The target is a head-to-tail adaptor from Microbacteriaceae.

Target sequence: MADIADFDLLVPIEEIQDITNSPLEKPLALSIAVIATDTVRDFCGWRIATPATETITVDGTGAGELFLPTMHIGNVDSVRLRDAEEDLDVDGYDWATHGTLDRLTGRWPRRRRAVSVTLTHGYAKCPGGIVQALQGAISRGTLAPAGGVTNESTLSAAVSYSRASAGGPAAGLMFLPHELAFLEAHRIPR

Starting minibinder: DEEREELRKQMRQIERIFDEFEEFADNFDEDDPEDLRLLRVNYPNYLKAKKLYYKIREELRKM

Folding the sequences together gives this model.
Amino acid sequence: MADIADFDLLVPIEEIQDITNSPLEKPLALSIAVIATDTVRDFCGWRIATPATETITVDGTGAGELFLPTMHIGNVDSVRLRDAEEDLDVDGYDWATHGTLDRLTGRWPRRRRAVSVTLTHGYAKCPGGIVQALQGAISRGTLAPAGGVTNESTLSAAVSYSRASAGGPAAGLMFLPHELAFLEAHRIPR
Amino acid sequence: DEEREELRKQMRQIERIFDEFEEFADNFDEDDPEDLRLLRVNYPNYLKAKKLYYKIREELRKM
């Protein structure tokens, strides 16, 4: 059995368990929460919640600004240019919460995969609208017809969400229109 | 240059709108119908601001 701490969900596992009142529904609820987490992050184009430290490598712009694929930076731990032996001095750059990394002395190199940024990012608390979307997806996925709380019903619901993700716009199949509005509010446009 | 700095100033103005929306979203109560109503009322203006923000980012990338 996978360790609960390994699931990197948008919300604490306790909130998933609070959504369902039945022990028989917990494995399905967790499966849907994992799928929904991946779906939200894929749709929005970034981590959303909770804070995690990761290294993101991006193309250099040749300009003073660099735009990172996140809408909420908590901290930039380090920046390294491609092929450099040392990290940049922290005095050489500055960052804005909404994803801009400014080079204070000079410009970012115009070069593919030129800048590796180690940062802590993600909302400390998953936005309430996204929590509501997750609750809705879990509730819809775990509510079955009378007698539908079985291992076979549980597997069928998870397979349905999995096929939707593989076959097209997964967010549009998993979430209601007002739930999609919550997701869109936190989406990095493409 | 002056064009770039003007665009950056617009970005900073829009970031204040983002901060306000994020504070609302952070305090959002999914069980409160008034919060759902407020989201629907405020959502179009927020999306206009976000669309402009990312257009400005694209313009800066091209310069």

All structures and binding changes here are computed predictions, and none was confirmed by measurement.

Q: How does swapping the binder's leucine 36 to phenylalanine and arginine 57 to lysine affect binding?

A: Binding is predicted to suffer badly. Both sit in the binder's second helix, where Leu36 grazes target Gln132 and Arg57 rests against target Phe67. The variant has no reliable bound structure, so its contacts cannot be read. A bulkier ring or the loss of arginine's flat tip could be responsible. The starting sequence remains the working design.

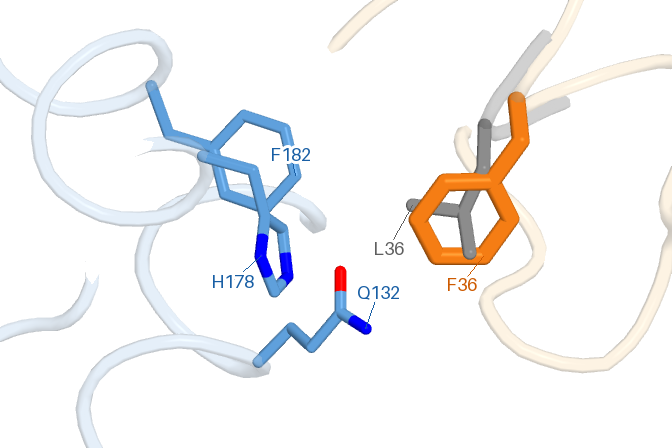
Leucine 36 to phenylalanine, overlaid on the earlier pose near Gln132, His178 and Phe182, with the old side chain gray, the new one orange and target residues blue. Throughout, dashed lines are the polar contacts of just the one model drawn; the text counts only contacts that most of the models share.

Q: With lysine 50 to arginine and tyrosine 53 to glutamate, is binding tighter, looser or the same?

A: Much looser, by prediction. In the second helix, Lys50 hydrogen-bonds to the target backbone at Glu184 and Arg187, while Tyr53 brushes target His98 and Thr100. Arginine keeps the charge but changes the geometry, and glutamate replaces a ring with an acid. No dependable complex emerges, and the blame cannot be divided. Both swaps are dropped.

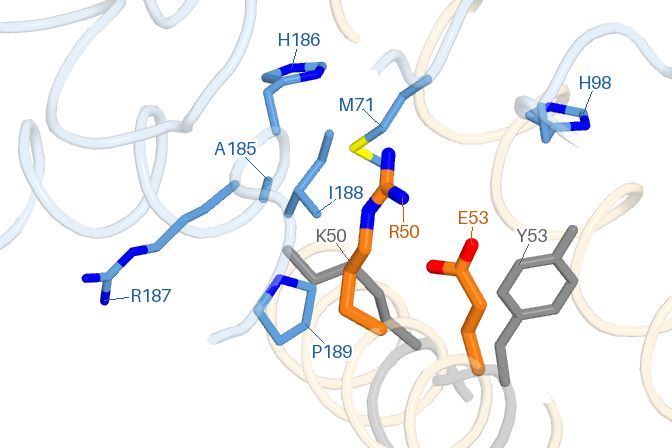
Lysine 50 to arginine and tyrosine 53 to glutamate, overlaid on the earlier pose near target His98, Ala185 and Arg187.

Q: Is binding worse or better with lysine 50 to leucine alone?

A: Far worse in the model, which cannot place the binder with confidence. Leucine has no amino group to offer the target backbone at Glu184 and Arg187, suggesting that lysine's hydrogen bonds help anchor the second helix. Lys50 stays.

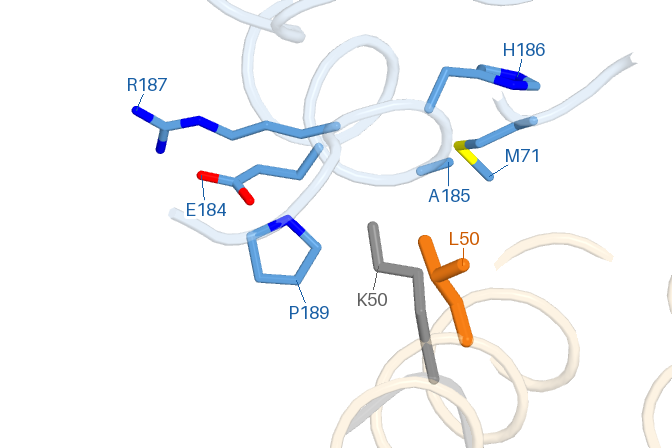
Lysine 50 to leucine, near target Glu184, Ala185 and Arg187.

Q: Might a variant with arginine 40 to glutamine and leucine 47 to tyrosine bind more poorly?

A: Yes, poorer binding is expected. Both are in the second helix, and position 40 has no lasting target contact either way. Leu47 only skims target Glu184, whereas the larger tyrosine lies against target Ala185. The binder shifts: its Lys50 gains hydrogen bonds to target Tyr123 and His186, but its Glu15, Glu22 and Leu39 lose their packing on target His98, Tyr123 and Phe182, respectively. The rearrangement may cost more than it adds, and neither swap is kept.

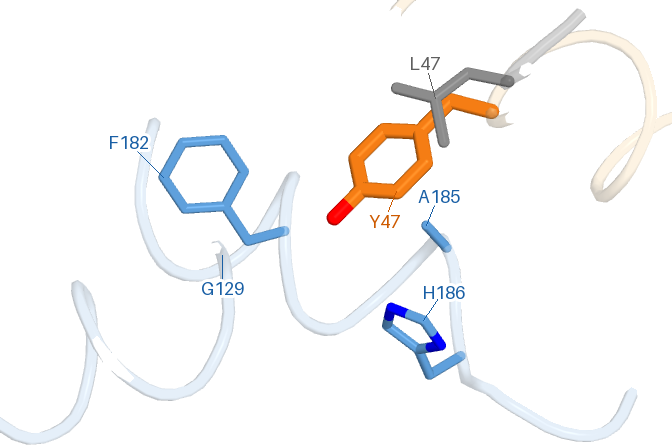
Leucine 47 to tyrosine near target Phe182, Ala185 and His186, with the old binder overlaid on the new pose.

Q: Do leucine 47 to histidine and arginine 57 to tyrosine bring a gain in affinity?

A: No, predicted affinity falls sharply. Rings replace the leucine beside target Glu184 and the flexible arginine on target Phe67. Tyrosine could in principle stack on phenylalanine, but no trustworthy pose appears to show that, or to reveal which swap hurts. The working design is unchanged.

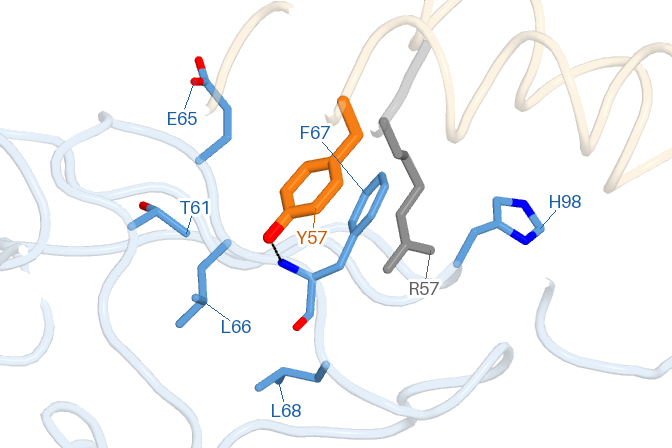
Arginine 57 to tyrosine, near target Glu65, Phe67 and His98.

Q: What does arginine 57 to glutamine do to binding by itself?

A: Computed binding suffers greatly, and the pose becomes uncertain. Glutamine is shorter and neutral, so it may not match the way arginine's flat, charged end can lie against target Phe67. This variant isolates the importance of Arg57, and hints that its loss contributed in the lysine and tyrosine variants too. Arg57 stays.

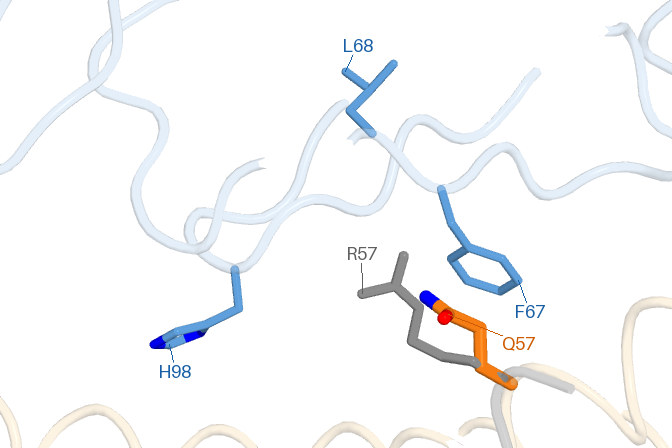
Arginine 57 to glutamine, overlaid on the earlier pose near target Phe67, Leu68 and His98.

Q: What is the verdict on tyrosine 54 to aspartate with leucine 60 to phenylalanine: tighter, looser or the same?

A: The prediction is much looser. Late in the second helix, Tyr54 leans on target Pro189 and Leu60 lightly touches target Phe67. Aromatic rings pair well with proline, which a small, charged aspartate cannot cover. With no credible complex, however, crowding by Phe60 is also possible. Both swaps are discarded.

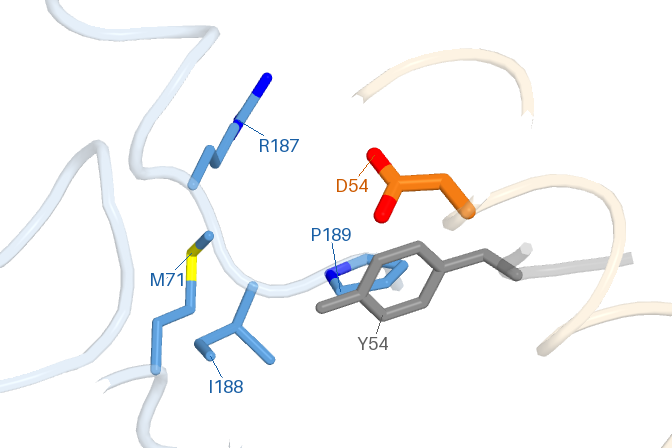
Tyrosine 54 to aspartate, near target Arg187, Ile188 and Pro189.

Q: Is binding worse or better with tyrosine 46 to histidine?

A: Better, according to the model. In the second helix, Tyr46 packs against target Ala185 and hydrogen-bonds to its backbone. Histidine keeps the packing without that bond, and the binder shifts. Binder Phe21 now meets target Phe182, binder Glu22 trades target His98 and Tyr123 for a hydrogen bond to His186, and binder Ala25 forms a backbone-mediated bond with target Gln132. The smaller ring may allow a better overall fit. This becomes the working design.

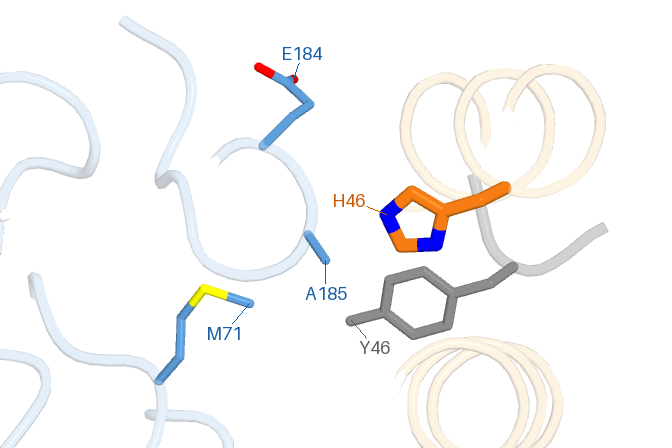
Tyrosine 46 to histidine, near target Met71, Glu184 and Ala185.

Q: Might methionine 11 to glutamine with glutamate 15 to aspartate weaken binding?

A: Yes, far poorer binding is expected. In the first helix, Met11 lies against target Phe67 and Glu15 against target His98. Glutamine is more polar than methionine and aspartate is shorter than glutamate, so either could weaken this packing. The model finds no convincing arrangement, and both swaps are set aside.

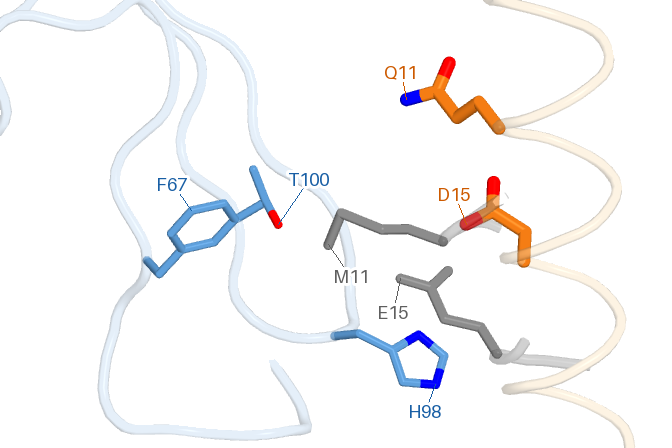
Methionine 11 to glutamine and glutamate 15 to aspartate, overlaid on the earlier pose near target Phe67, His98 and Thr100.

Q: Is aspartate 19 to histidine a swap that gains affinity?

A: No, it reduces predicted affinity. Neither residue holds a steady target contact from this spot in the first helix. Farther away, binder Arg4 stops packing against target Glu65, but the contacts do not really explain the decline. Asp19 stays.

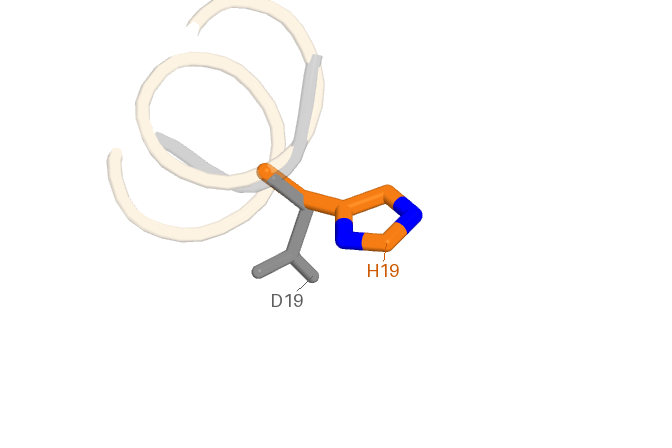
Aspartate 19 to histidine, with the old binder overlaid on the new pose and no target residue near enough to draw.

Q: How does binding respond to aspartate 26 to methionine with tyrosine 43 to leucine?

A: Binding is predicted to improve. Near the end of the first helix, Asp26 hydrogen-bonds to the backbone of target Gly128. Methionine bonds there through its own backbone and spreads its nonpolar side chain across target Tyr123, Lys125 and Pro127. In the second helix, Leu43 keeps the tyrosine's contact with target Ala181 but gives up Glu184. Binder Asp19 also gains a hydrogen bond to target His98, while binder Phe21 leaves target Phe182. The methionine's packing is a plausible cause, though neither swap is tested alone. Both join the working design.

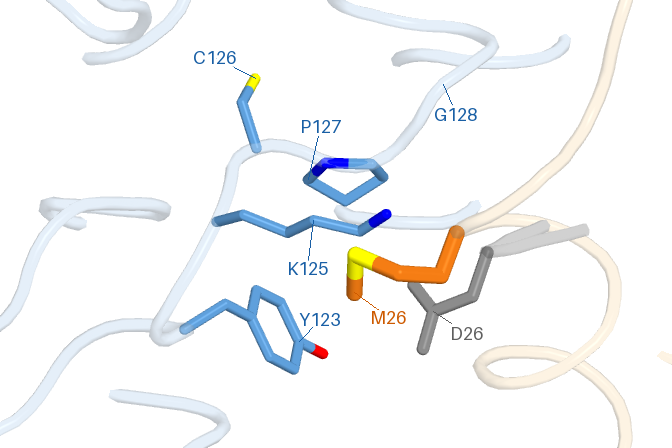
Aspartate 26 to methionine near target Tyr123, Lys125, Pro127 and Gly128, with the old binder overlaid on the new pose.

Q: Do leucine 39 to lysine and arginine 61 to leucine make binding tighter, looser or the same?

A: Tighter, in the model. Both lie in the second helix. Lys39 preserves the packing on target Phe182, presumably through its hydrocarbon stem. Leu61 contacts target Phe67, as the arginine does, and adds target Thr61. Elsewhere, binder Asp29 gains a hydrogen bond to target Gln132, and binder Arg57 one to the backbone of target His98. Binder Arg4 no longer sits close to the like-charged target Arg107, although binder Met11 loses target Phe67. The credit cannot be split, and both swaps are carried forward.

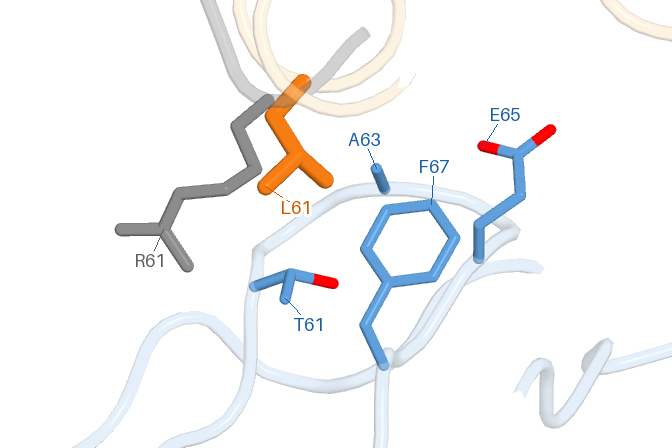
Arginine 61 to leucine, near target Thr61, Ala63, Glu65 and Phe67.

Q: Is binding worse or better with aspartate 29 to leucine?

A: Much worse, by prediction, with no secure pose. Asp29 sits in the loop between the binder's helices and hydrogen-bonds to target Gln132. Leucine's side chain cannot do this, and may also change the loop's shape. The swap is dropped.

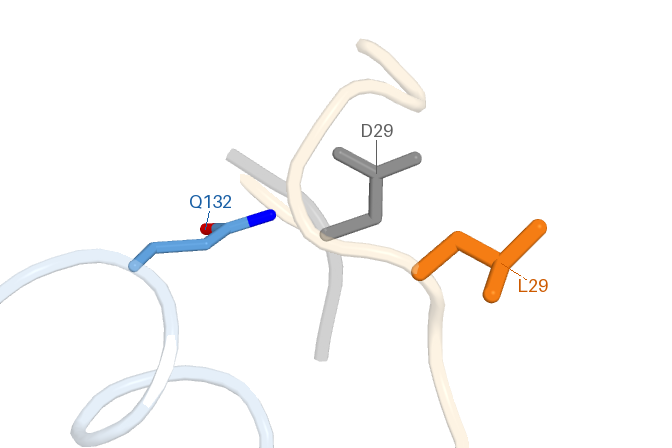
Aspartate 29 to leucine, overlaid on the earlier pose near target Gln132.

Q: Might phenylalanine 18 to methionine together with aspartate 29 to leucine bind more poorly?

A: Yes, much poorer binding is expected. In the first helix, Met18 still packs against target His98, but Leu29 makes no stable target contact. Despite some new packing elsewhere, binder Met26 loses its backbone bond to target Gly128, and binder Ala25 and Phe28 leave target Phe182. Since Leu29 alone also fares badly, it is the likelier cause. Neither swap is kept.

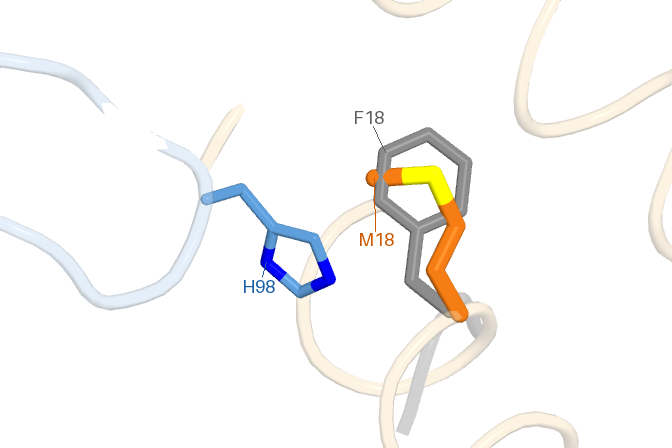
Phenylalanine 18 to methionine, beside target His98.

Q: Do leucine 47 to methionine and methionine 63 to leucine raise affinity?

A: No, predicted affinity is about the same. Met47 keeps the contact with target Glu184 and adds Ala185, while position 63, at the binder's tip, has no steady target contact either way. Binder Lys50 gains a bond to the backbone of target Ala185, but binder Arg57 loses its bond to target His98, and binder Arg4 again nears target Arg107. These changes may cancel. The working design stands.

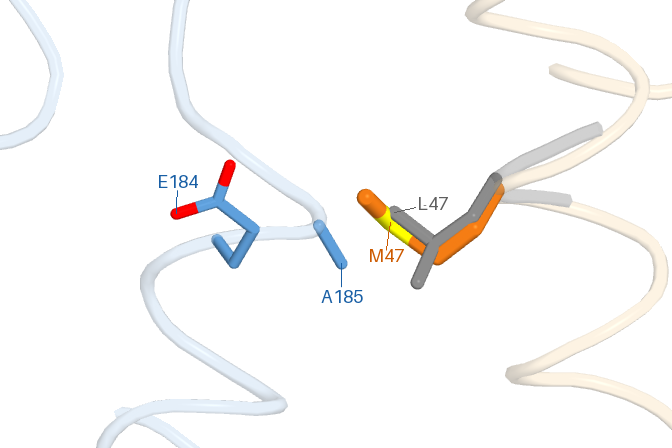
Leucine 47 to methionine, beside target Glu184 and Ala185.

The best design overall carries Met26, Lys39, Leu43, His46 and Leu61. It is predicted to bind far better than the start, with a confidently modelled interface.

Final sequence: DEEREELRKQMRQIERIFDEFEEFAMNFDEDDPEDLRLKRVNLPNHLKAKKLYYKIREELLKM

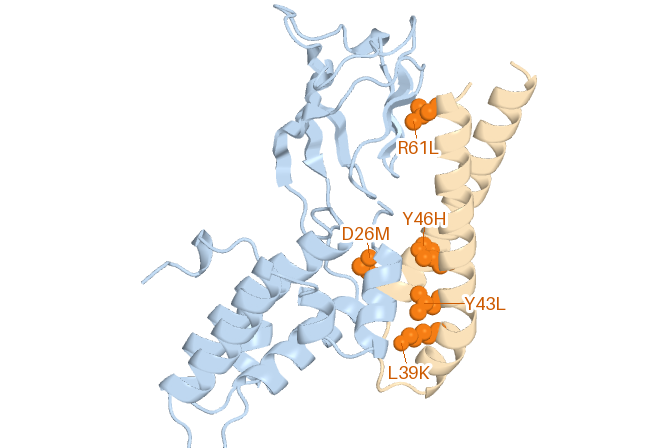
The final complex, with the target pale blue, the binder pale orange and side chains that differ from the start as orange spheres.

The predictions favor keeping lysine at binder position 50 for the target backbone at Glu184 and Arg187, arginine at 57 against target Phe67, and aspartate at 29 for target Gln132. They also favor histidine over tyrosine at 46, where the final model shows both packing and a hydrogen bond to the backbone of target Ala185.

Paired swaps support methionine at 26 across target Tyr123, Lys125 and Pro127, leucine at 43 on target Ala181, lysine at 39 on target Phe182, and leucine at 61 on target Thr61 and Phe67. The final interface also retains binder Arg4 and Arg8 in salt bridges with the target's acidic patch at Glu65 and Asp102, binder Glu15, Phe18 and Asp19 around target His98, and binder Tyr54 on target Pro189.

The clearest swaps to avoid are leucine at 29 or 50, glutamine at 57 and histidine at 19. Rings at 47 and aspartate at 54 also look unfavorable, though they appear only alongside other swaps. Overall, the predictions favor adding nonpolar packing while leaving the polar anchors in place.